The target is a phage tail protein from Staphylococcaceae.

Target sequence: MAKQTRKITLLINDKEETFFSNFSPAKNIFKAQKLFSRLEAEPEKEMEVIEEILDFIAKDVYNAEFTKDDILEGIDSADFMEELQIQLMLVMTRDVEGLKKQALQAQQ

Starting nanobody sequence: QVQLAETGGGLVQPGGARTLSCAASESILEFLTVGWYRQAPGKPRELVAEISVKGKLKYGDSLKGRFTISRDNAANTVNLQMNNLAPEDTALYYCNARNDLFSGGKEYWGQGTQVTVSS

Folding the sequences together gives this model.
């Protein structure tokens, strides 16, 4: 079901392009959680953490299919902040389901 | 463009119950802070209930205990259970979604669903 598909749509050269993250290693969960926690603990450093989040999304989540500058240029400024939150949550939520399948609690 | 839709409104007797449901045109509600607001004619819009991405709950004054907000991530909805309804609960009820991690940003609002409590 596509409800938890990790994807992002960016405007590149006046066209919307959608990129997918079909595999995200478990280390991405920990990195996303660390970034999330830093925002809560250090709100005065929000802009610095945003730069790290952009690098994380572009490089680690979407395997460098686009750059952080592509994100900055390809999302309307009115939508930018909620898109960042959605992208972080997609990494943590989707991979939590995968971790459940790897746990010793085998179920059908 | 993300759109929010409320369902579950209508006419209800005093003392009755009703569940409102908020859905989004995309499956994003579980990733955002979602809230229910209401506005009666001639009154300002006020918070009814809100649930953060971590599950933190916030209720309007005197509504906790009668109203309960919850997420149904399998259905991609956020629901408001309203109990012991009274005429003063008559209002247009709106769903709202926003980020709660970053400063600023866009809020999404639904068109609202009317709840009318008649005696």
């Amino acid at each position: 079901m596509a409800k938890q598909t990790r994807k992002i749509t960016l405007l590149i050269n006046d066209k919307e392009e959608t990129f997918f993250s079909n595999f995200s290693p478990a280390k991405n969960i920990f990195k996303a959680q660390k970034l999330f926690s830093r925002l809560e603990a250090e709100p005065e450093k929000e802009m610095e953490v945003i730069e790290e989040i952009l690098d994380f999304i572009a490089k680690d989540v979407y395997n460098a299919e686009f750059t952080k500058d592509d994100i900055l240029e390809g999302i309307d400024s009115a939508d930018f902040m909620e898109e960042l939150q959605i992208q972080l949550m997609l990494v943590m939520t989707r991979d939590v389901e995968g971790l459940k399948k790897q746990a010793l609690q085998a179920q059908q | 463009q993300v759109q929010l839709a409320e369902t579950g409104g209508g006419l209800v007797q005093p003392g009755g119950a009703r569940t409102l449901s908020c859905a989004a045109s995309e499956s994003i509600l579980e990733f955002l802070t979602v809230g229910w607001y209401r506005q009666a004619p001639g009154k300002p819009r006020e918070l009814v209930a809100e649930i953060s991405v971590k599950g933190k709950l916030k209720y309007g004054d005197s509504l906790k205990g009668r109203f309960t907000i919850s997420r149904d991530n399998a259905a991609n909805t956020v629901n408001l259970q309203m109990n012991n309804l009274a005429p003063e609960d008559t209002a247009l009820y709106y769903c709202n979604a926003r980020n709660d991690l970053f400063s600023g940003g866009k809020e999404y609002w639904g068109q609202g669903t009317q709840v009318t409590v008649s005696s």

All structures and binding outcomes here are computed predictions, and none comes from an assay.

The swap I28→T, in the binder's CDR1 (numbered sequentially along the chain), is predicted to leave the binder neither more nor less potent. I28 rests against the target's I86, whereas the smaller, more polar threonine finds no lasting partner. The pose shifts, the binder's D100 loses its hydrogen bonding to target Q85, and its V53 reaches target F36. The starting sequence remains the reference, the best design so far.

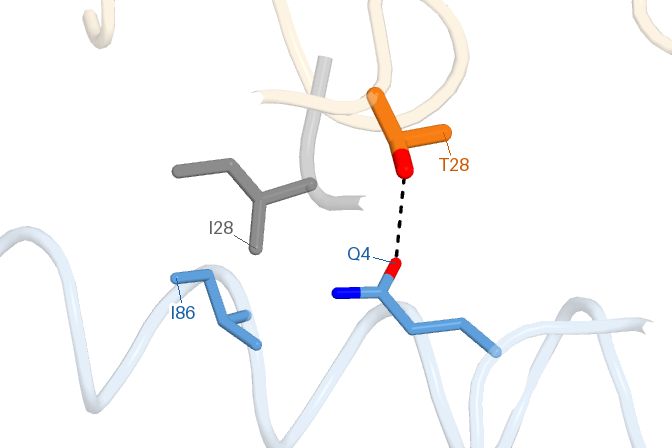
I28→T is shown with target Q4 and I86, with the old side chain in gray, the new one in orange and target residues in blue. Each close-up shows one of several predicted models, with close polar atoms joined by dashes; the description keeps to bonds found in a majority of the models.

The binder with G104→S, in CDR3, is predicted to underperform the reference. G104 has no stable contact with the target, and the serine design yields no reliable pose, so contacts cannot explain the loss. Glycine allows backbone angles that other residues resist, which may matter in this version of the loop. The swap is set aside.

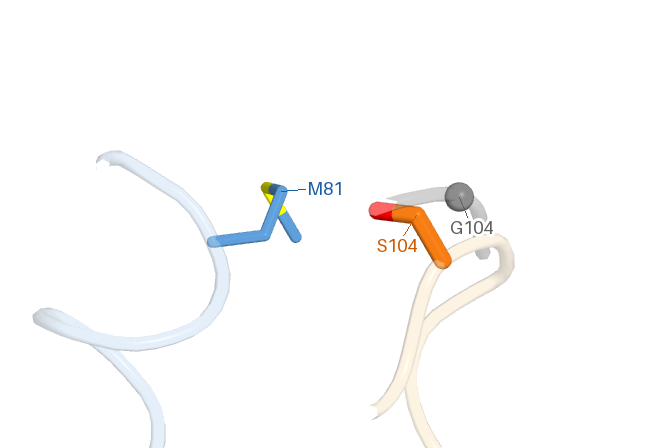
G104→S is shown with target M81.

Taken alone, the V53→F design is predicted to bind more tightly than the reference. In CDR2, valine touches only the target's M89, while phenylalanine reaches both M89 and F36. The larger ring probably covers this hydrophobic patch more fully. Elsewhere, the binder's N99 gains a hydrogen bond to the backbone of target M81, while I28, K54 and the D100 backbone lose their respective contacts with target I86, F36 and Q85. This design becomes the reference.

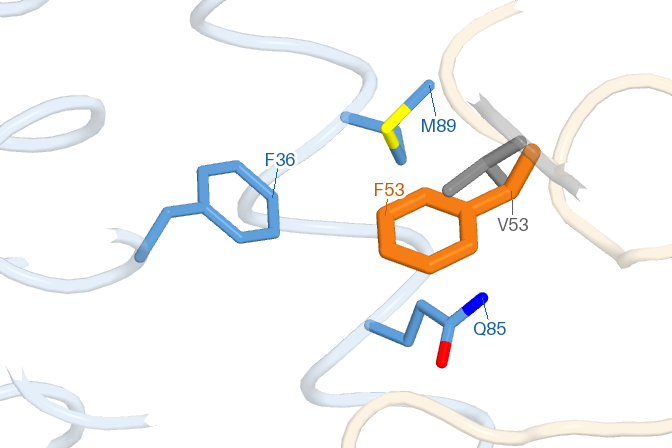
V53→F is shown with target F36, Q85 and M89.

With N99→T in CDR3, predicted binding improves. Asparagine hydrogen-bonds to the target's M81 backbone and lies against Q85. Threonine gives up that bond but fits against both E82 and Q85, and the neighboring D100 backbone regains its bond to Q85. A compact, branched side chain may seat the loop better on this helix. T99 joins F53 in the reference.

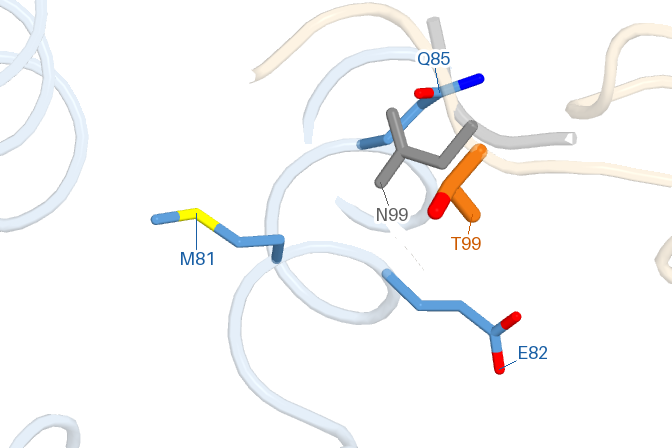
N99→T is shown with target M81, E82 and Q85.

Pairing L32→Y in CDR1 with G104→S sends predicted binding up. Leucine only grazes the target's Q85, but tyrosine lays its ring against E82 and hydrogen-bonds to it, a natural role for a hydroxyl near a carboxylate. Position 104 just brushes target M81 with either residue. As the pose shifts, the binder's K106 meets target A78, and its S27 and F31 leave target Q4. The new contacts point toward tyrosine, although this design cannot separate the swaps. Both enter the reference.

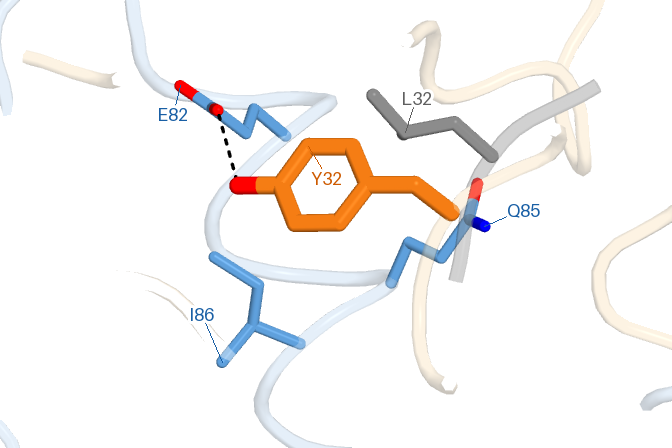
L32→Y is shown with target E82, Q85 and I86.

Together, Y32→R and G105→T render the binder far less potent in the prediction. Arginine abandons the target's E82 for a salt bridge with E40, and threonine loses the faint touch that G105 makes on target M81 from CDR3. In the shifted pose, the binder's K106 forms a salt bridge with E82 but no longer packs against A78 or D79. The new charge pairs apparently fail to compensate, though either swap could be responsible. Neither is kept.

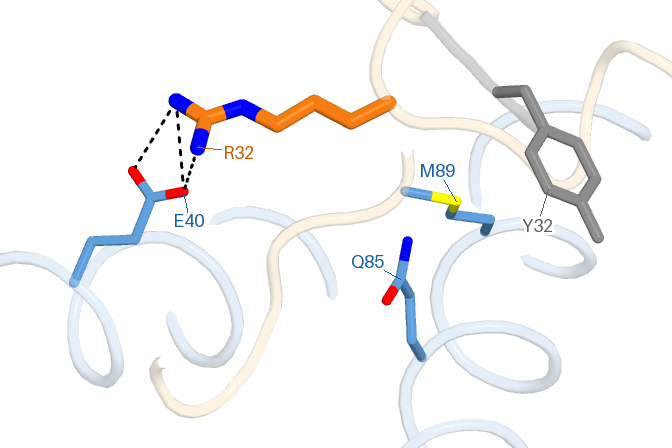
Y32→R is shown with target E40, Q85 and M89, with the old binder laid onto the new pose.

The design with Y32→L and T99→N is predicted to fall far short of the reference. Both positions lose their hold on the target's E82. Leucine merely skims Q85, while asparagine hydrogen-bonds to Q85 and the M81 backbone. The pose moves, and the backbones of the binder's D100 and L101 lose their bonds to Q85. These reversions are dropped, and their outcome suggests that S104 cannot sustain the earlier gains by itself.

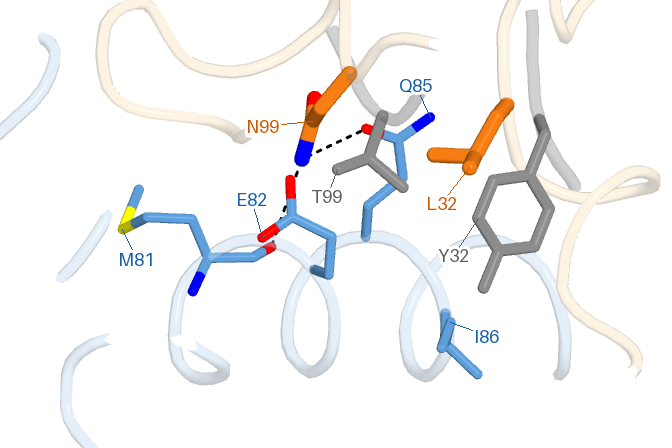
T99→N and Y32→L are shown with target M81, E82, Q85 and I86.

The design combining Y32→F and F53→L is expected to bind far less tightly than the reference. F32 still lies against the target's E82 but has no hydroxyl to bond with it. The reference's F53 now sits on target Q85 and M89, whereas leucine contacts F36 and M89. The binder's K106 also loses its packing along target A78, D79 and E82. The missing hydroxyl and the missing ring are both plausible causes, and the pair is discarded.

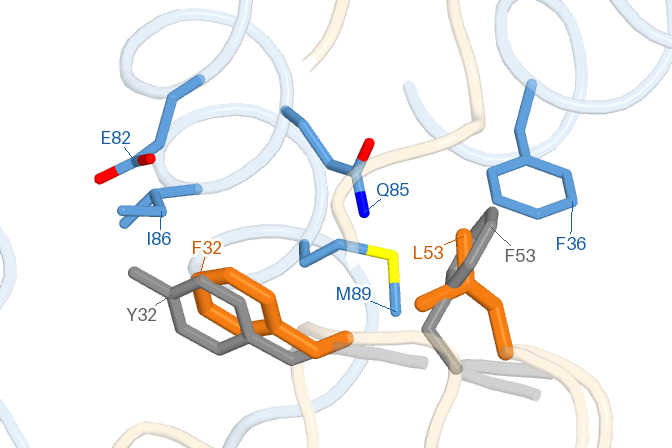
Y32→F and F53→L are shown with target F36, E82, Q85, I86 and M89.

With F53→W and T99→I, predicted binding deteriorates sharply. Tryptophan keeps the target's M89 and trades Q85 for F36, while isoleucine touches E82 and Q85 as threonine does. The binder's D100 backbone loses its bond to Q85, and K106 exchanges packing on target A78 and D79 for a hydrogen bond to the A78 backbone. Added bulk at either position might disturb the fit, and the reference stands.

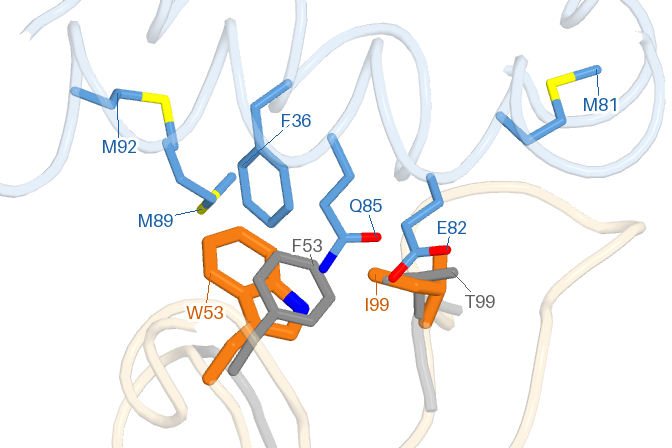
F53→W and T99→I are shown with target F36, M81, E82, Q85, M89 and M92.

The swap D100→H in CDR3 brings predicted binding far down. Both residues bond to the target's Q85 through the backbone, and the only other change is that the binder's F53 reaches target F36. The contacts do not explain the loss. Aspartate's charge or small size may help shape the loop, and D100 stays.

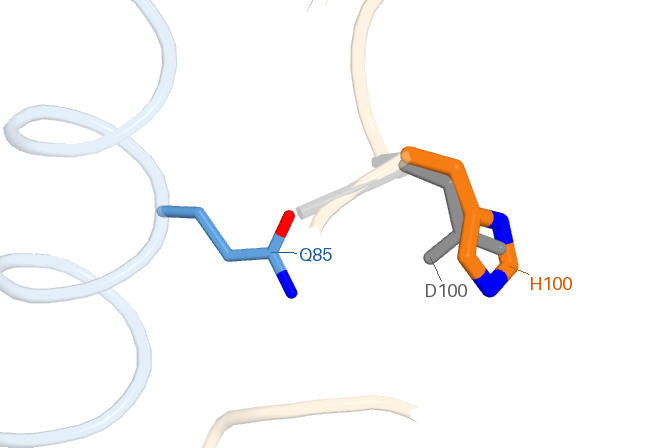
D100→H is shown with target Q85.

The swap F53→Y leaves the binder's predicted potency about the same. Phenylalanine rests on the target's Q85 and M89, while tyrosine rests on F36, and its hydroxyl finds no partner. The site seems to accept a ring of this size in more than one placement. The reference keeps F53.

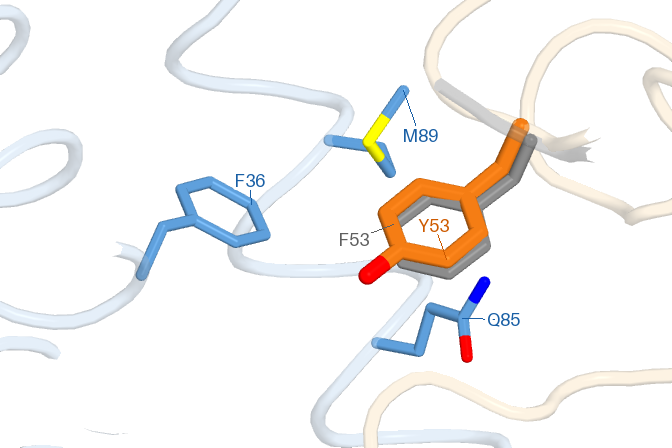
F53→Y is shown with target F36, Q85 and M89.

The binder with T99→L is predicted to underperform the reference by a wide margin. Leucine touches the same target residues, E82 and Q85, but the binder's D100 backbone loses its bond to Q85. K106 again trades packing on target A78 and D79 for a bond to the A78 backbone. These changes echo the design containing I99, suggesting that a larger hydrophobic residue here unsettles the surrounding loop. T99 is retained.

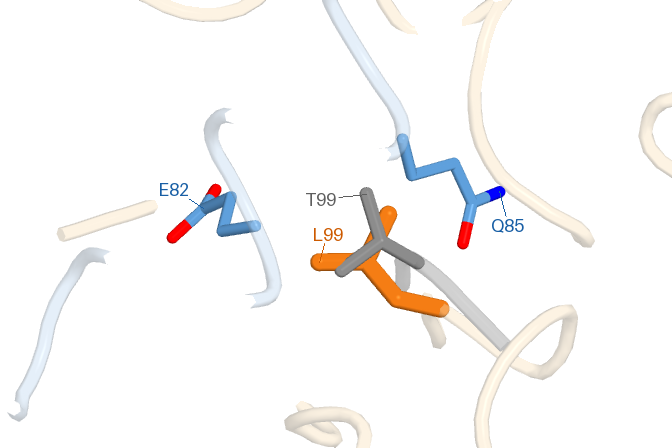
T99→L is shown with target E82 and Q85.

The design with F31→D and L101→R is predicted to bind much more weakly than the reference. In CDR1, F31 covers the target's I86, M89, L90 and T93, and in CDR3, L101 contacts F36, L39 and Q85. Both also bond to Q85 through their backbones. The new design has no dependable pose, so its contacts are unknown. Burying charges on these largely nonpolar surfaces is probably costly, though the blame cannot be divided. Both swaps are rejected.

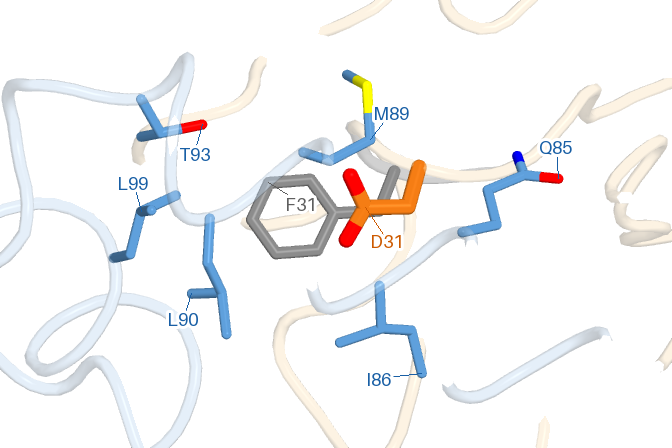
F31→D is shown with target Q85, I86, M89, L90, T93 and L99, with the variant laid onto the earlier design's pose.

With T99→N alone, predicted binding deteriorates steeply. Asparagine gains a hydrogen bond to the target's Q85 but loses contact with E82. The binder's D100 backbone releases Q85, and K106 stops packing against target D79 and E82. Since both asparagine and leucine fare worse than threonine, shape probably matters here more than polarity alone. The reference is unchanged.

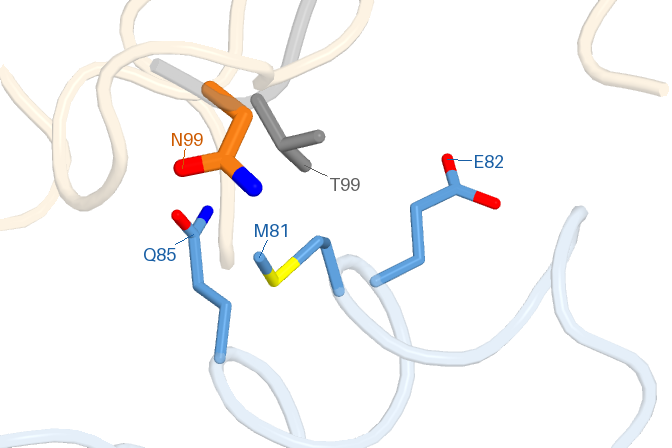
T99→N is shown with target M81, E82 and Q85.

The swap K106→R in CDR3 leaves predicted binding flat. Despite a shift in pose, arginine preserves the salt bridge with the target's D79 and the contact with E82. It hydrogen-bonds to the A78 backbone in place of lysine's packing on A78 and D79. Either long, positive side chain appears to suit this acidic stretch, and K106 remains.

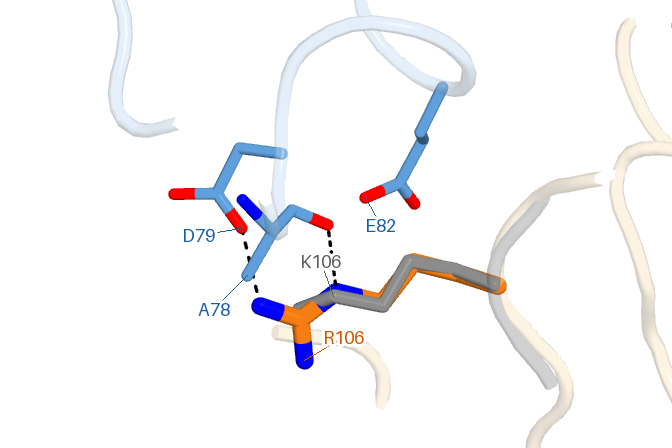
K106→R is shown with target A78, D79 and E82.

Combining F53→M with L101→N is predicted to render the binder much less potent. Methionine preserves the contacts with the target's Q85 and M89. Asparagine keeps F36 and Q85, including the backbone bond, but loses L39, and the binder's K106 leaves target A78. A polar amide probably suits the F36 and L39 surface poorly, although losing the ring at 53 could also contribute. Neither swap is carried forward.

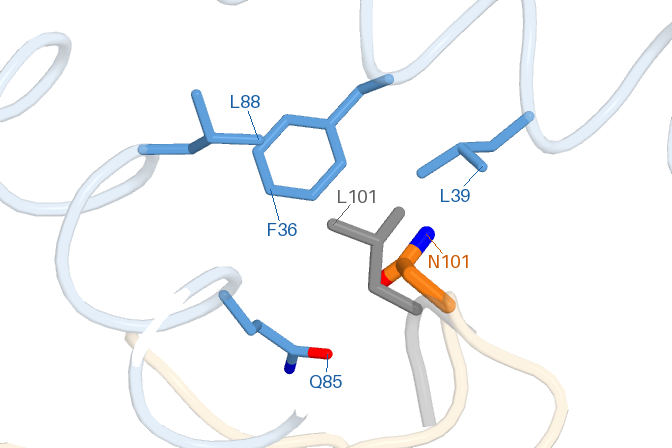
L101→N is shown with target F36, L39, Q85 and L88.

The binder with F31→Y and Y32→R is predicted to trail the reference by far. Y31 retains most of phenylalanine's contacts but trades the target's T93 for Q4. R32 lies against target E82 and replaces the hydrogen bond with a salt bridge, while the binder's K106 loses its packing on target D79. Even a direct charge pair with E82 does not rescue this combination, though the added hydroxyl at 31 may be at fault. The pair is set aside.

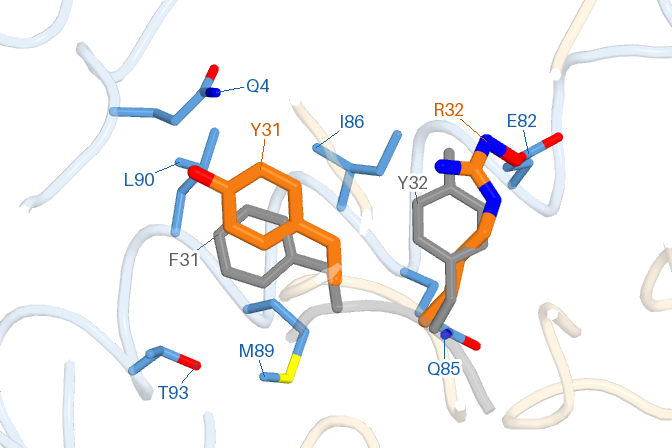
F31→Y and Y32→R are shown with target Q4, E82, Q85, I86, M89, L90 and T93.

Taken alone, I28→T gives a design that is expected to bind about as tightly as the current reference. Isoleucine now touches the target's L99, whereas threonine lies against Q4 and hydrogen-bonds to it, and the binder's K54 picks up target F36. The partners of position 28 vary with little effect, suggesting a peripheral role. I28 stays.

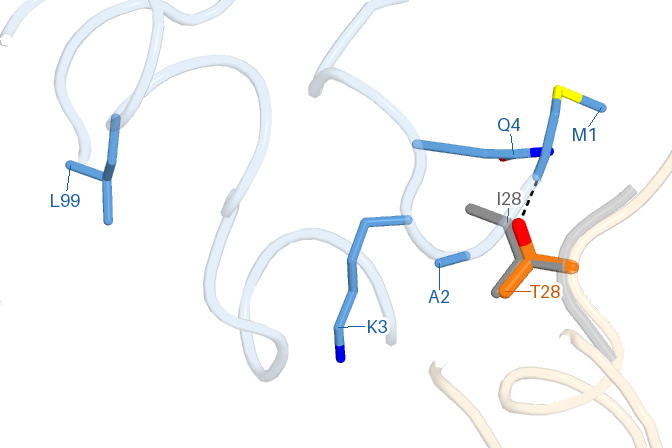
I28→T is shown with target M1, A2, K3, Q4 and L99.

The best design carries L32→Y, V53→F, N99→T and G104→S. It has a confidently modelled interface and is predicted to bind far better than the starting nanobody.

Final sequence: QVQLAETGGGLVQPGGARTLSCAASESILEFYTVGWYRQAPGKPRELVAEISFKGKLKYGDSLKGRFTISRDNAANTVNLQMNNLAPEDTALYYCNARTDLFSSGKEYWGQGTQVTVSS

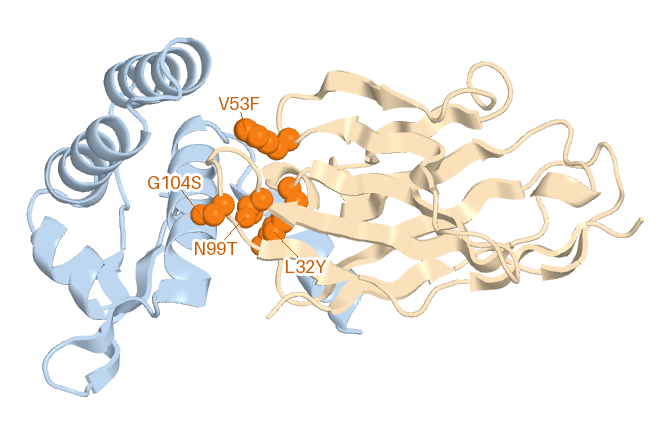
The final complex is shown with the target in pale blue, the binder in pale orange and the side chains that differ from the start as orange spheres.

The predictions favor a binder that covers the target's hydrophobic helical surfaces while meeting the polar groups around E82 and Q85. The binder's F31 covers target I86, M89, L90 and T93, its L101 covers F36 and L39, and phenylalanine or tyrosine serves at 53. F102, never swapped, contacts target L39, E46, I50, I53, M81, L84 and Q85.

For the polar contacts, the predictions favor a compact threonine at 99, aspartate at 100 and tyrosine at 32, with the backbones of binder residues 31, 100 and 101 bonded to target Q85. Lysine or arginine at 106 pairs with target D79. The binder's K54, S103 and Y108, also untested, meet target E40, E46 and E82, respectively. Position 28 tolerates threonine, while serine at 104 is disfavored in the starting loop and retained only as part of a pair.

The clearest swaps to avoid are leucine or asparagine at 99 and histidine at 100. Paired swaps also caution against charge at 31, polar or charged residues at 101, and replacing Y32. An added hydrogen bond or salt bridge is not enough to improve predicted binding, and it should be weighed against the packing and backbone bonds lost around it.